Target, a bacterial P-type Cu(+) transporter (the sequence may cover a single domain): MAQTIELNITGMTCDHCVNAVTAALKGVPGVQEAVVSLAEKAARITGENLDPAKLIEAVKEEGYEAALP

Starting design, a 92-residue minibinder: SRAALEAELDRVRQPARERHGAFNARLNAMKAAMLPALARELERLGIRDQGEIERGQNRISDMFDAMKEEKREELERELRRPLERVRRRFRQ

Co-folded model of the target and the binder:
Amino acid sequence: MAQTIELNITGMTCDHCVNAVTAALKGVPGVQEAVVSLAEKAARITGENLDPAKLIEAVKEEGYEAALP
Amino acid sequence: SRAALEAELDRVRQPARERHGAFNARLNAMKAAMLPALARELERLGIRDQGEIERGQNRISDMFDAMKEEKREELERELRRPLERVRRRFRQ
Repeated sequence: MAQTIELNITGMTCDHCVNAVTAALKGVPGVQEAVVSLAEKAARITGENLDPAKLIEAVKEEGYEAALP
Repeated sequence: SRAALEAELDRVRQPARERHGAFNARLNAMKAAMLPALARELERLGIRDQGEIERGQNRISDMFDAMKEEKREELERELRRPLERVRRRFRQ
């Protein structure tokens, strides 16, 4: 069963940032899809057995801020 | 158990993750300043082709990505022995 998790992301200022965050999120176990929007400053992650803390940590390790809405 | 092993590995990794994130945040801030500055200077030099400007910005972005990866590799090397000690404790 797939889950959807949304994150607010602060600090993304360009399209290159979006690519880095997307790759970081896709590297977390269970992630099937990650859609990152610069305009919305948010990501929508779909997958199975998702751990929100792991998703947040992946974004923070890329040097951005992330939180649940 | 496997869950206990993973929890201890995460605990040992956490300080390096925090250093990596702080390092990357500083690089992100520098990139955010440099990309618009490059575009402005190219325009002042008469270069108005957006493709040329974007290619220059991509090169700068690639440089920062390489620096981030180099730091990640450095931290992984520092973690090798501590993580192996944890794994040995859980093998028995």

The site includes a charged target helix bearing Lys54, Glu57, Lys60, Glu61 and Glu62, the loop residues Gly63 and Tyr64, and a neighbouring patch around Thr13 and His16. Binder helix 1 makes most of the starting contacts, while Asn58 on helix 2 hydrogen-bonds to target His16.

All structures and effects described here are computed, and none has been confirmed by experiment. Substitutions are in the binder, and each variant is compared with its parent, the best design up to that point.

## Variant 1: Arg17→Asp

Arg17 on helix 1 forms a salt bridge with target Glu57 but also lies near the like-charged target Lys54. With aspartate, predicted affinity decreases. No reliable pose emerges, though repulsion from Glu57 is a plausible cause.

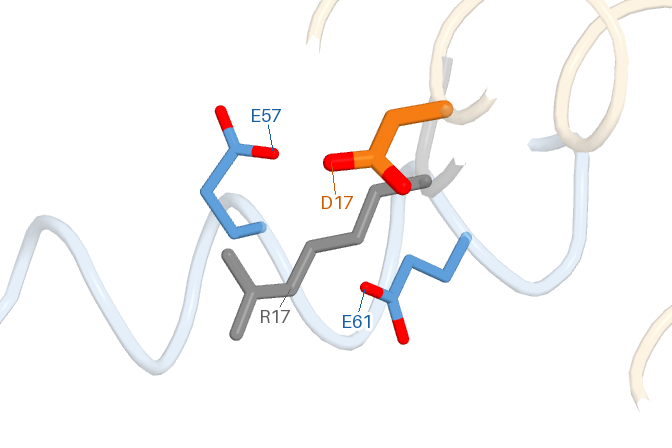
Arg17→Asp, with the old side chain in gray, the new one in orange and target Glu57 and Glu61 in blue. Only one of the repeated predictions is pictured each time, with dashes for its possible hydrogen bonds; the discussion ignores those that don't recur across predictions.

## Variant 2: Lys68→Arg

Lys68 on helix 2 only grazes target Glu62. The predicted effect of arginine is negative. Its contacts are uncertain, but because the charge is retained, the broader guanidinium group may be the difficulty.

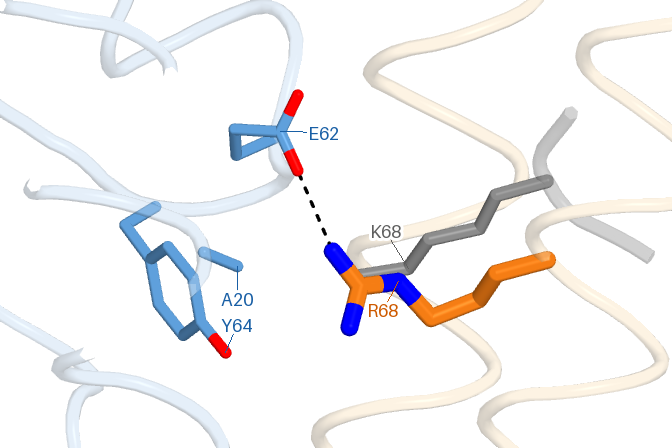
Lys68→Arg with target Ala20, Glu62 and Tyr64.

## Variant 3: Ala25→Ser and Asn28→Tyr

On helix 1, Ala25 rests against target Gly63. Asn28 hydrogen-bonds to the backbone of target Glu62 and Gly63 and to Tyr64, against which it also packs. Together, the substitutions are predicted to impair binding severely. The complex is not modelled with confidence. Loss of the asparagine's hydrogen bonds could be responsible, but the two effects cannot be separated.

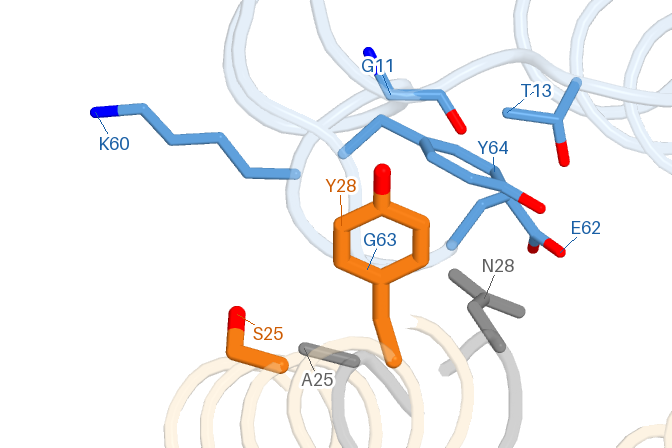
Ala25→Ser and Asn28→Tyr with target residues including Glu62, Gly63 and Tyr64.

## Variant 4: Asn28→Met

Here Asn28, the partner of target Glu62, Gly63 and Tyr64, is replaced alone. Predicted affinity falls sharply. No dependable pose is available, but methionine lacks the amide and presumably cannot satisfy the target's polar backbone groups.

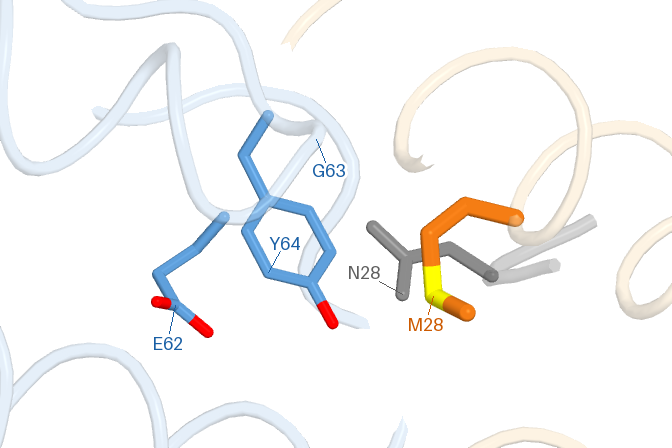
Asn28→Met with target Glu62, Gly63 and Tyr64.

## Variant 5: Ala32→Thr

Ala32 on helix 1 makes marginal contact with target Thr13. Predicted affinity is essentially unchanged by threonine, and the parent is kept. The new side chain packs against Thr13 and hydrogen-bonds to it, perhaps gaining only enough to repay the cost of displacing water.

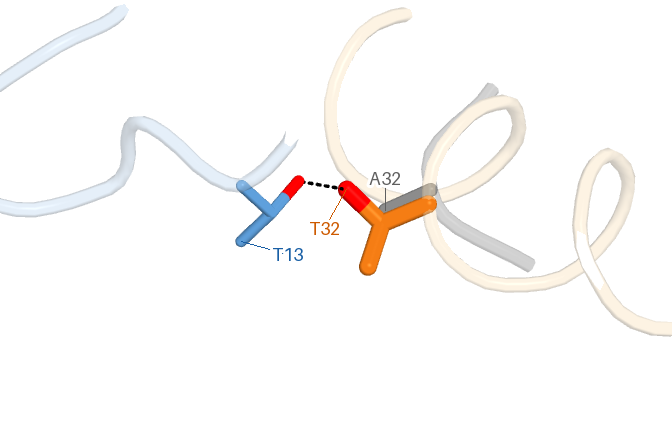
Ala32→Thr with target Thr13.

## Variant 6: Asn28→Trp

An indole replaces the amide that links binder Asn28 to target Tyr64 and the adjoining backbone. This is predicted to destabilize the complex greatly. The binder's placement becomes uncertain, and the ring is probably too large to reproduce those close polar contacts.

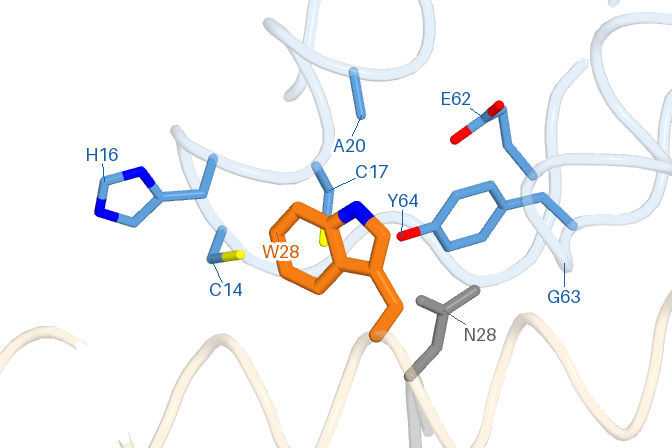
Asn28→Trp with target residues including His16, Glu62, Gly63 and Tyr64.

## Variant 7: Gly21→Glu

Gly21 on helix 1 lightly contacts target Lys60, Glu61 and Gly63. Glutamate has a strongly negative predicted effect and yields no trustworthy pose. A side chain here may obstruct the approach of the helix, bring negative charge too near target Glu61, or both.

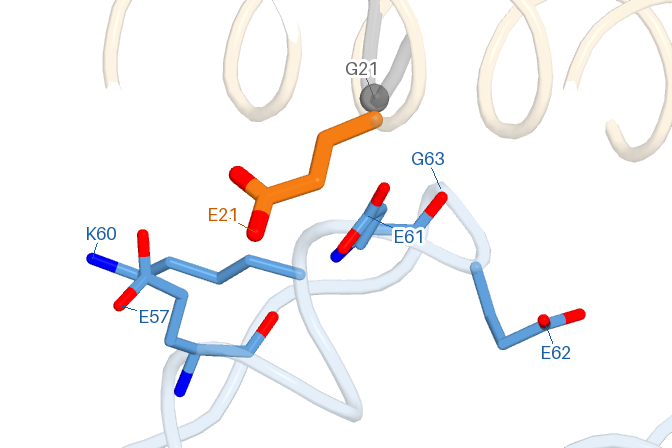
Gly21→Glu overlaid on the parent's pose, with target residues including Lys60, Glu61 and Gly63.

## Variant 8: Asn28→Asp

This substitution puts a similarly sized carboxylate where Asn28 bonds to target Glu62, Gly63 and Tyr64. Predicted affinity decreases steeply. Although the new contacts cannot be assigned, size alone appears insufficient. The aspartate side chain cannot donate hydrogen bonds to backbone carbonyls and may be repelled by Glu62.

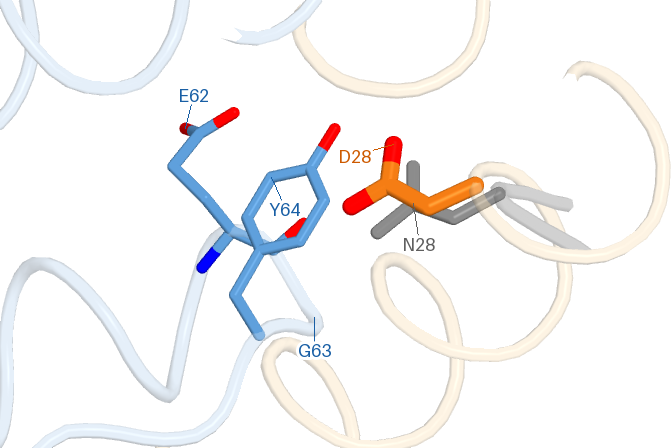
Asn28→Asp overlaid on the parent's pose, with target Glu62, Gly63 and Tyr64.

## Variant 9: Lys31→Met

Lys31 on helix 1 just reaches target His16. Methionine is predicted to improve binding, and this variant becomes the parent. Met31 packs against His16, and binder Asp65 gains a hydrogen bond to the same histidine. A flexible, uncharged side chain probably lies against the imidazole ring more readily than lysine does.

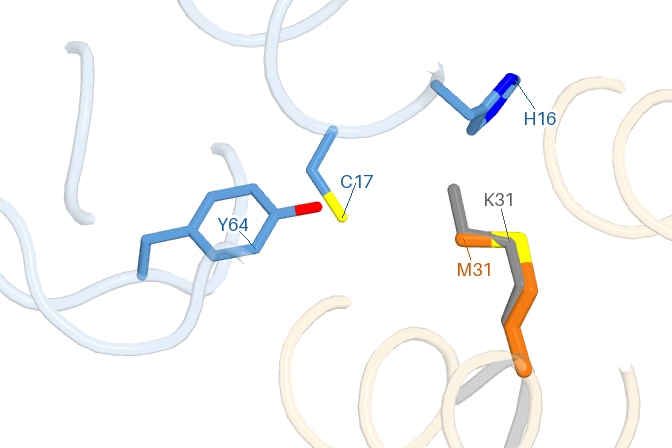
Lys31→Met with target His16, Cys17 and Tyr64.

## Variant 10: Arg17→Ala and His20→Thr

In the new parent, Arg17 packs against target Glu57 and Glu61 and forms a salt bridge with the former. His20, a turn along helix 1, contacts and hydrogen-bonds to Glu61. Predicted affinity rises, and both substitutions are carried forward.

Ala17 and Thr20 scarcely touch Glu61. However, binder Arg13 now forms a salt bridge with it, and binder Lys68 packs against target Glu62 and hydrogen-bonds to its backbone, while binder Asn24 loses its packing there. The smaller residues may make room for these new pairings, though neither can be credited individually.

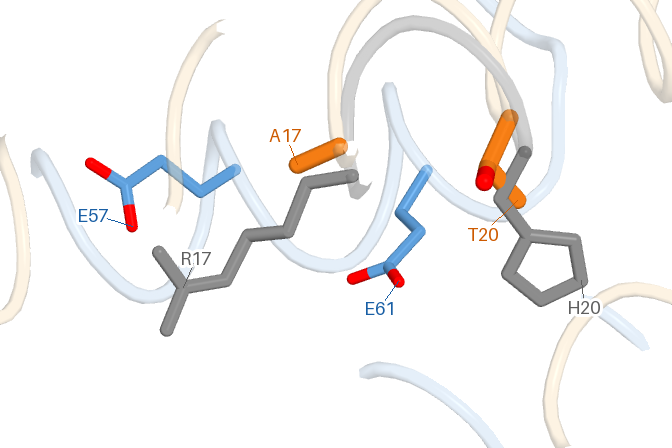
Arg17→Ala and His20→Thr with target Glu57 and Glu61.

## Variant 11: Ser61→Phe

Binder Ser61 on helix 2 lies against target His16. Phenylalanine is predicted to stabilize the complex and is retained in the parent. Phe61 also packs against His16, plausibly offering the imidazole a broader, aromatic surface. Elsewhere, binder Asn24 regains its packing against target Glu62 as binder Lys68 loses it.

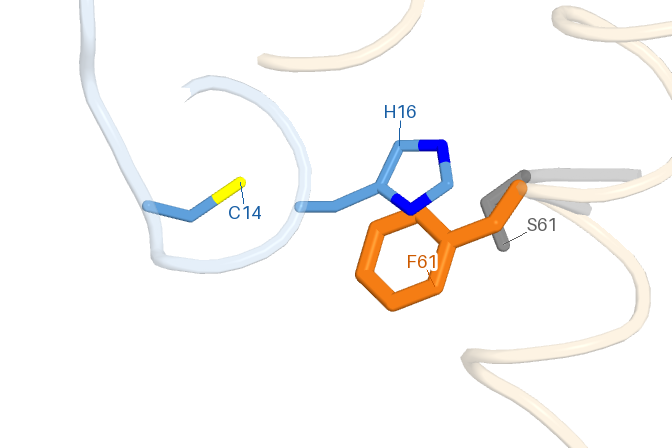
Ser61→Phe with target Cys14 and His16.

## Variant 12: Asn24→Asp

Asn24 on helix 1 hydrogen-bonds to the backbone of target Glu61 and rests against Glu62. Aspartate is predicted to impair binding greatly. The pose is unresolved, but the substitution likely removes a needed hydrogen-bond donor while placing negative charge beside two glutamates.

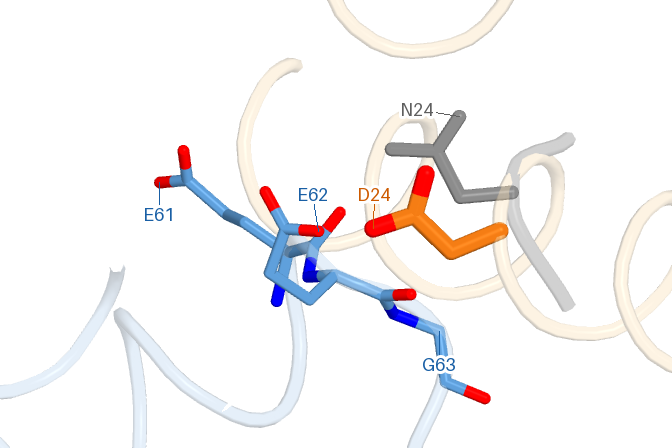
Asn24→Asp overlaid on the parent's pose, with target Glu61, Glu62 and Gly63.

## Variant 13: Asn28→Gln

Glutamine adds one methylene beneath the amide with which Asn28 engages target Glu62, Gly63 and Tyr64. The predicted effect is strongly negative. Gln28 still packs against Tyr64, but its hydrogen bonds move to target Thr13 and the Gly11 backbone. Binder Phe61 gains contact with target Cys14, whereas binder Arg13 loses its salt bridge and Lys68 its backbone hydrogen bond. Together with the other replacements, this suggests that the position needs both an amide and the shorter reach of asparagine.

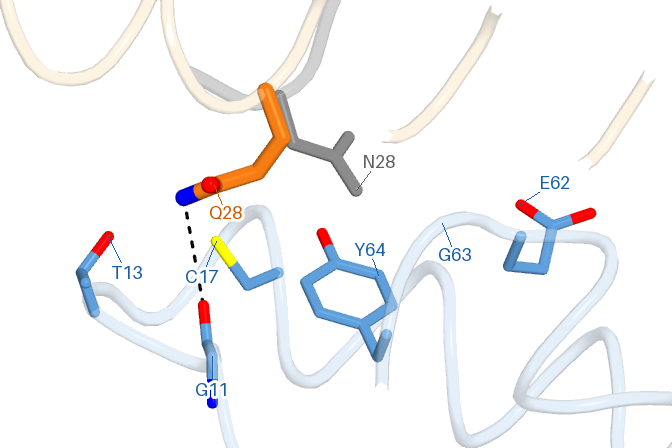
Asn28→Gln with target residues including Gly11, Thr13 and Tyr64.

## Variant 14: Gly21→Asp

Aspartate adds a short acidic side chain where Gly21 skirts target Lys60, Glu61 and Gly63. Predicted affinity falls far below that of the parent. Asp21 packs against Lys60 and binder Asn28 against Gly63, but the binder loses the Arg13 salt bridge, the Asn24 packing and the Asn28 hydrogen bond to target Tyr64. As with glutamate, added bulk or charge may displace helix 1.

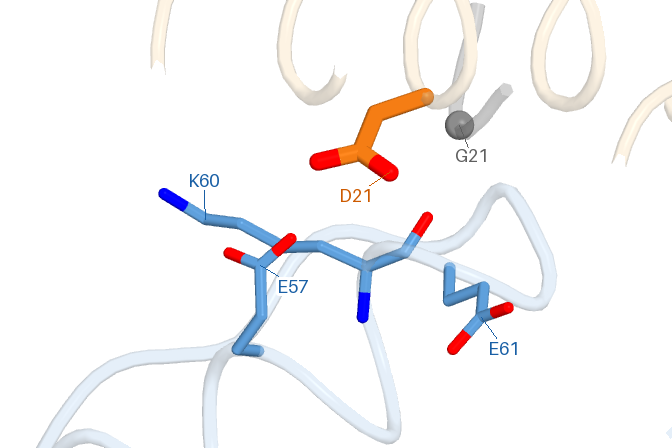
Gly21→Asp with target Glu57, Lys60 and Glu61.

## Variant 15: Asp10→Glu and Arg13→Ile

Asp10 and Arg13 on helix 1 form salt bridges with target Lys54 and Glu61, respectively. The double substitution is predicted to destabilize the complex. Neither new residue keeps a consistent target contact, so the lost bridges probably explain the effect, in unknown proportion.

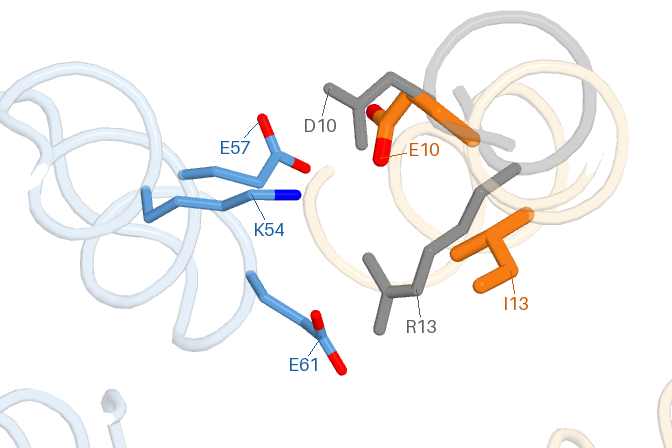
Asp10→Glu and Arg13→Ile with target Lys54, Glu57 and Glu61.

## Variant 16: Asp65→Phe

Asp65 on helix 2 hydrogen-bonds to target His16. With phenylalanine, predicted affinity decreases sharply. Phe65 finds no lasting partner on the target, and binder Met31 loses its packing against His16, although binder Asn58 gains a hydrogen bond to it. The aspartate may hold the histidine in an orientation suited to packing.

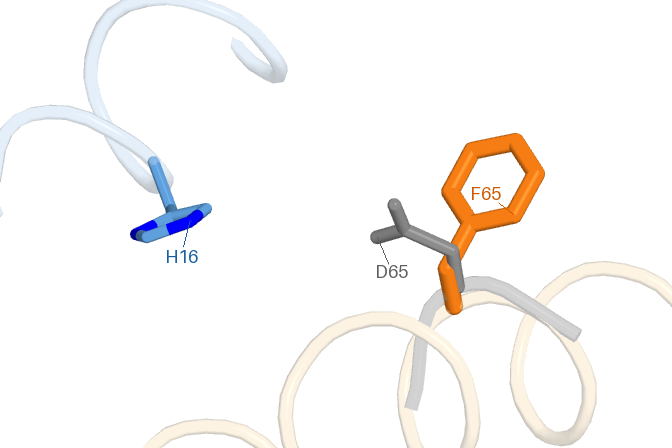
Asp65→Phe with target His16.

## Highest-ranked design

Variant 11 ranks best, with predicted binding far better than that of the starting design. It carries Arg17→Ala, His20→Thr, Lys31→Met and Ser61→Phe.

Final sequence: SRAALEAELDRVRQPAAERTGAFNARLNAMMAAMLPALARELERLGIRDQGEIERGQNRIFDMFDAMKEEKREELERELRRPLERVRRRFRQ

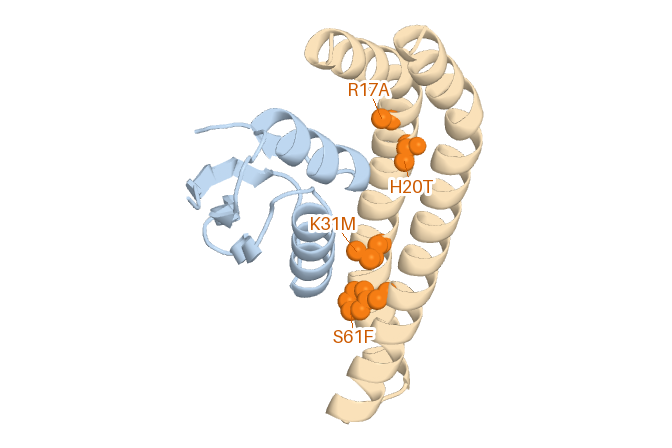
The final complex, with the target in pale blue, the binder in pale orange and side chains that differ from the start as orange spheres.

The predictions favor a binder whose helix 1 closely follows the target backbone from Glu61 to Tyr64. Binder Asn24 and Asn28 supply short, neutral amides for hydrogen bonding, with the small Gly21 and Ala25 alongside. Acidic residues at positions 21 and 24 are strongly disfavored, as is every tested replacement of Asn28.

Around target His16, the models prefer nonpolar packing from binder Met31 and Phe61 combined with a hydrogen-bonding partner, Asp65, which is best not traded for a nonpolar ring.

Along the charged target helix, they favor salt bridges from binder Asp10, Arg13 and Lys68 to target Lys54, Glu61 and Glu62, respectively, with small, neutral residues at binder positions 17 and 20 as a pair. Aspartate at 17, arginine at 68 and the combination of glutamate at 10 with isoleucine at 13 are all predicted to impair binding and are best avoided.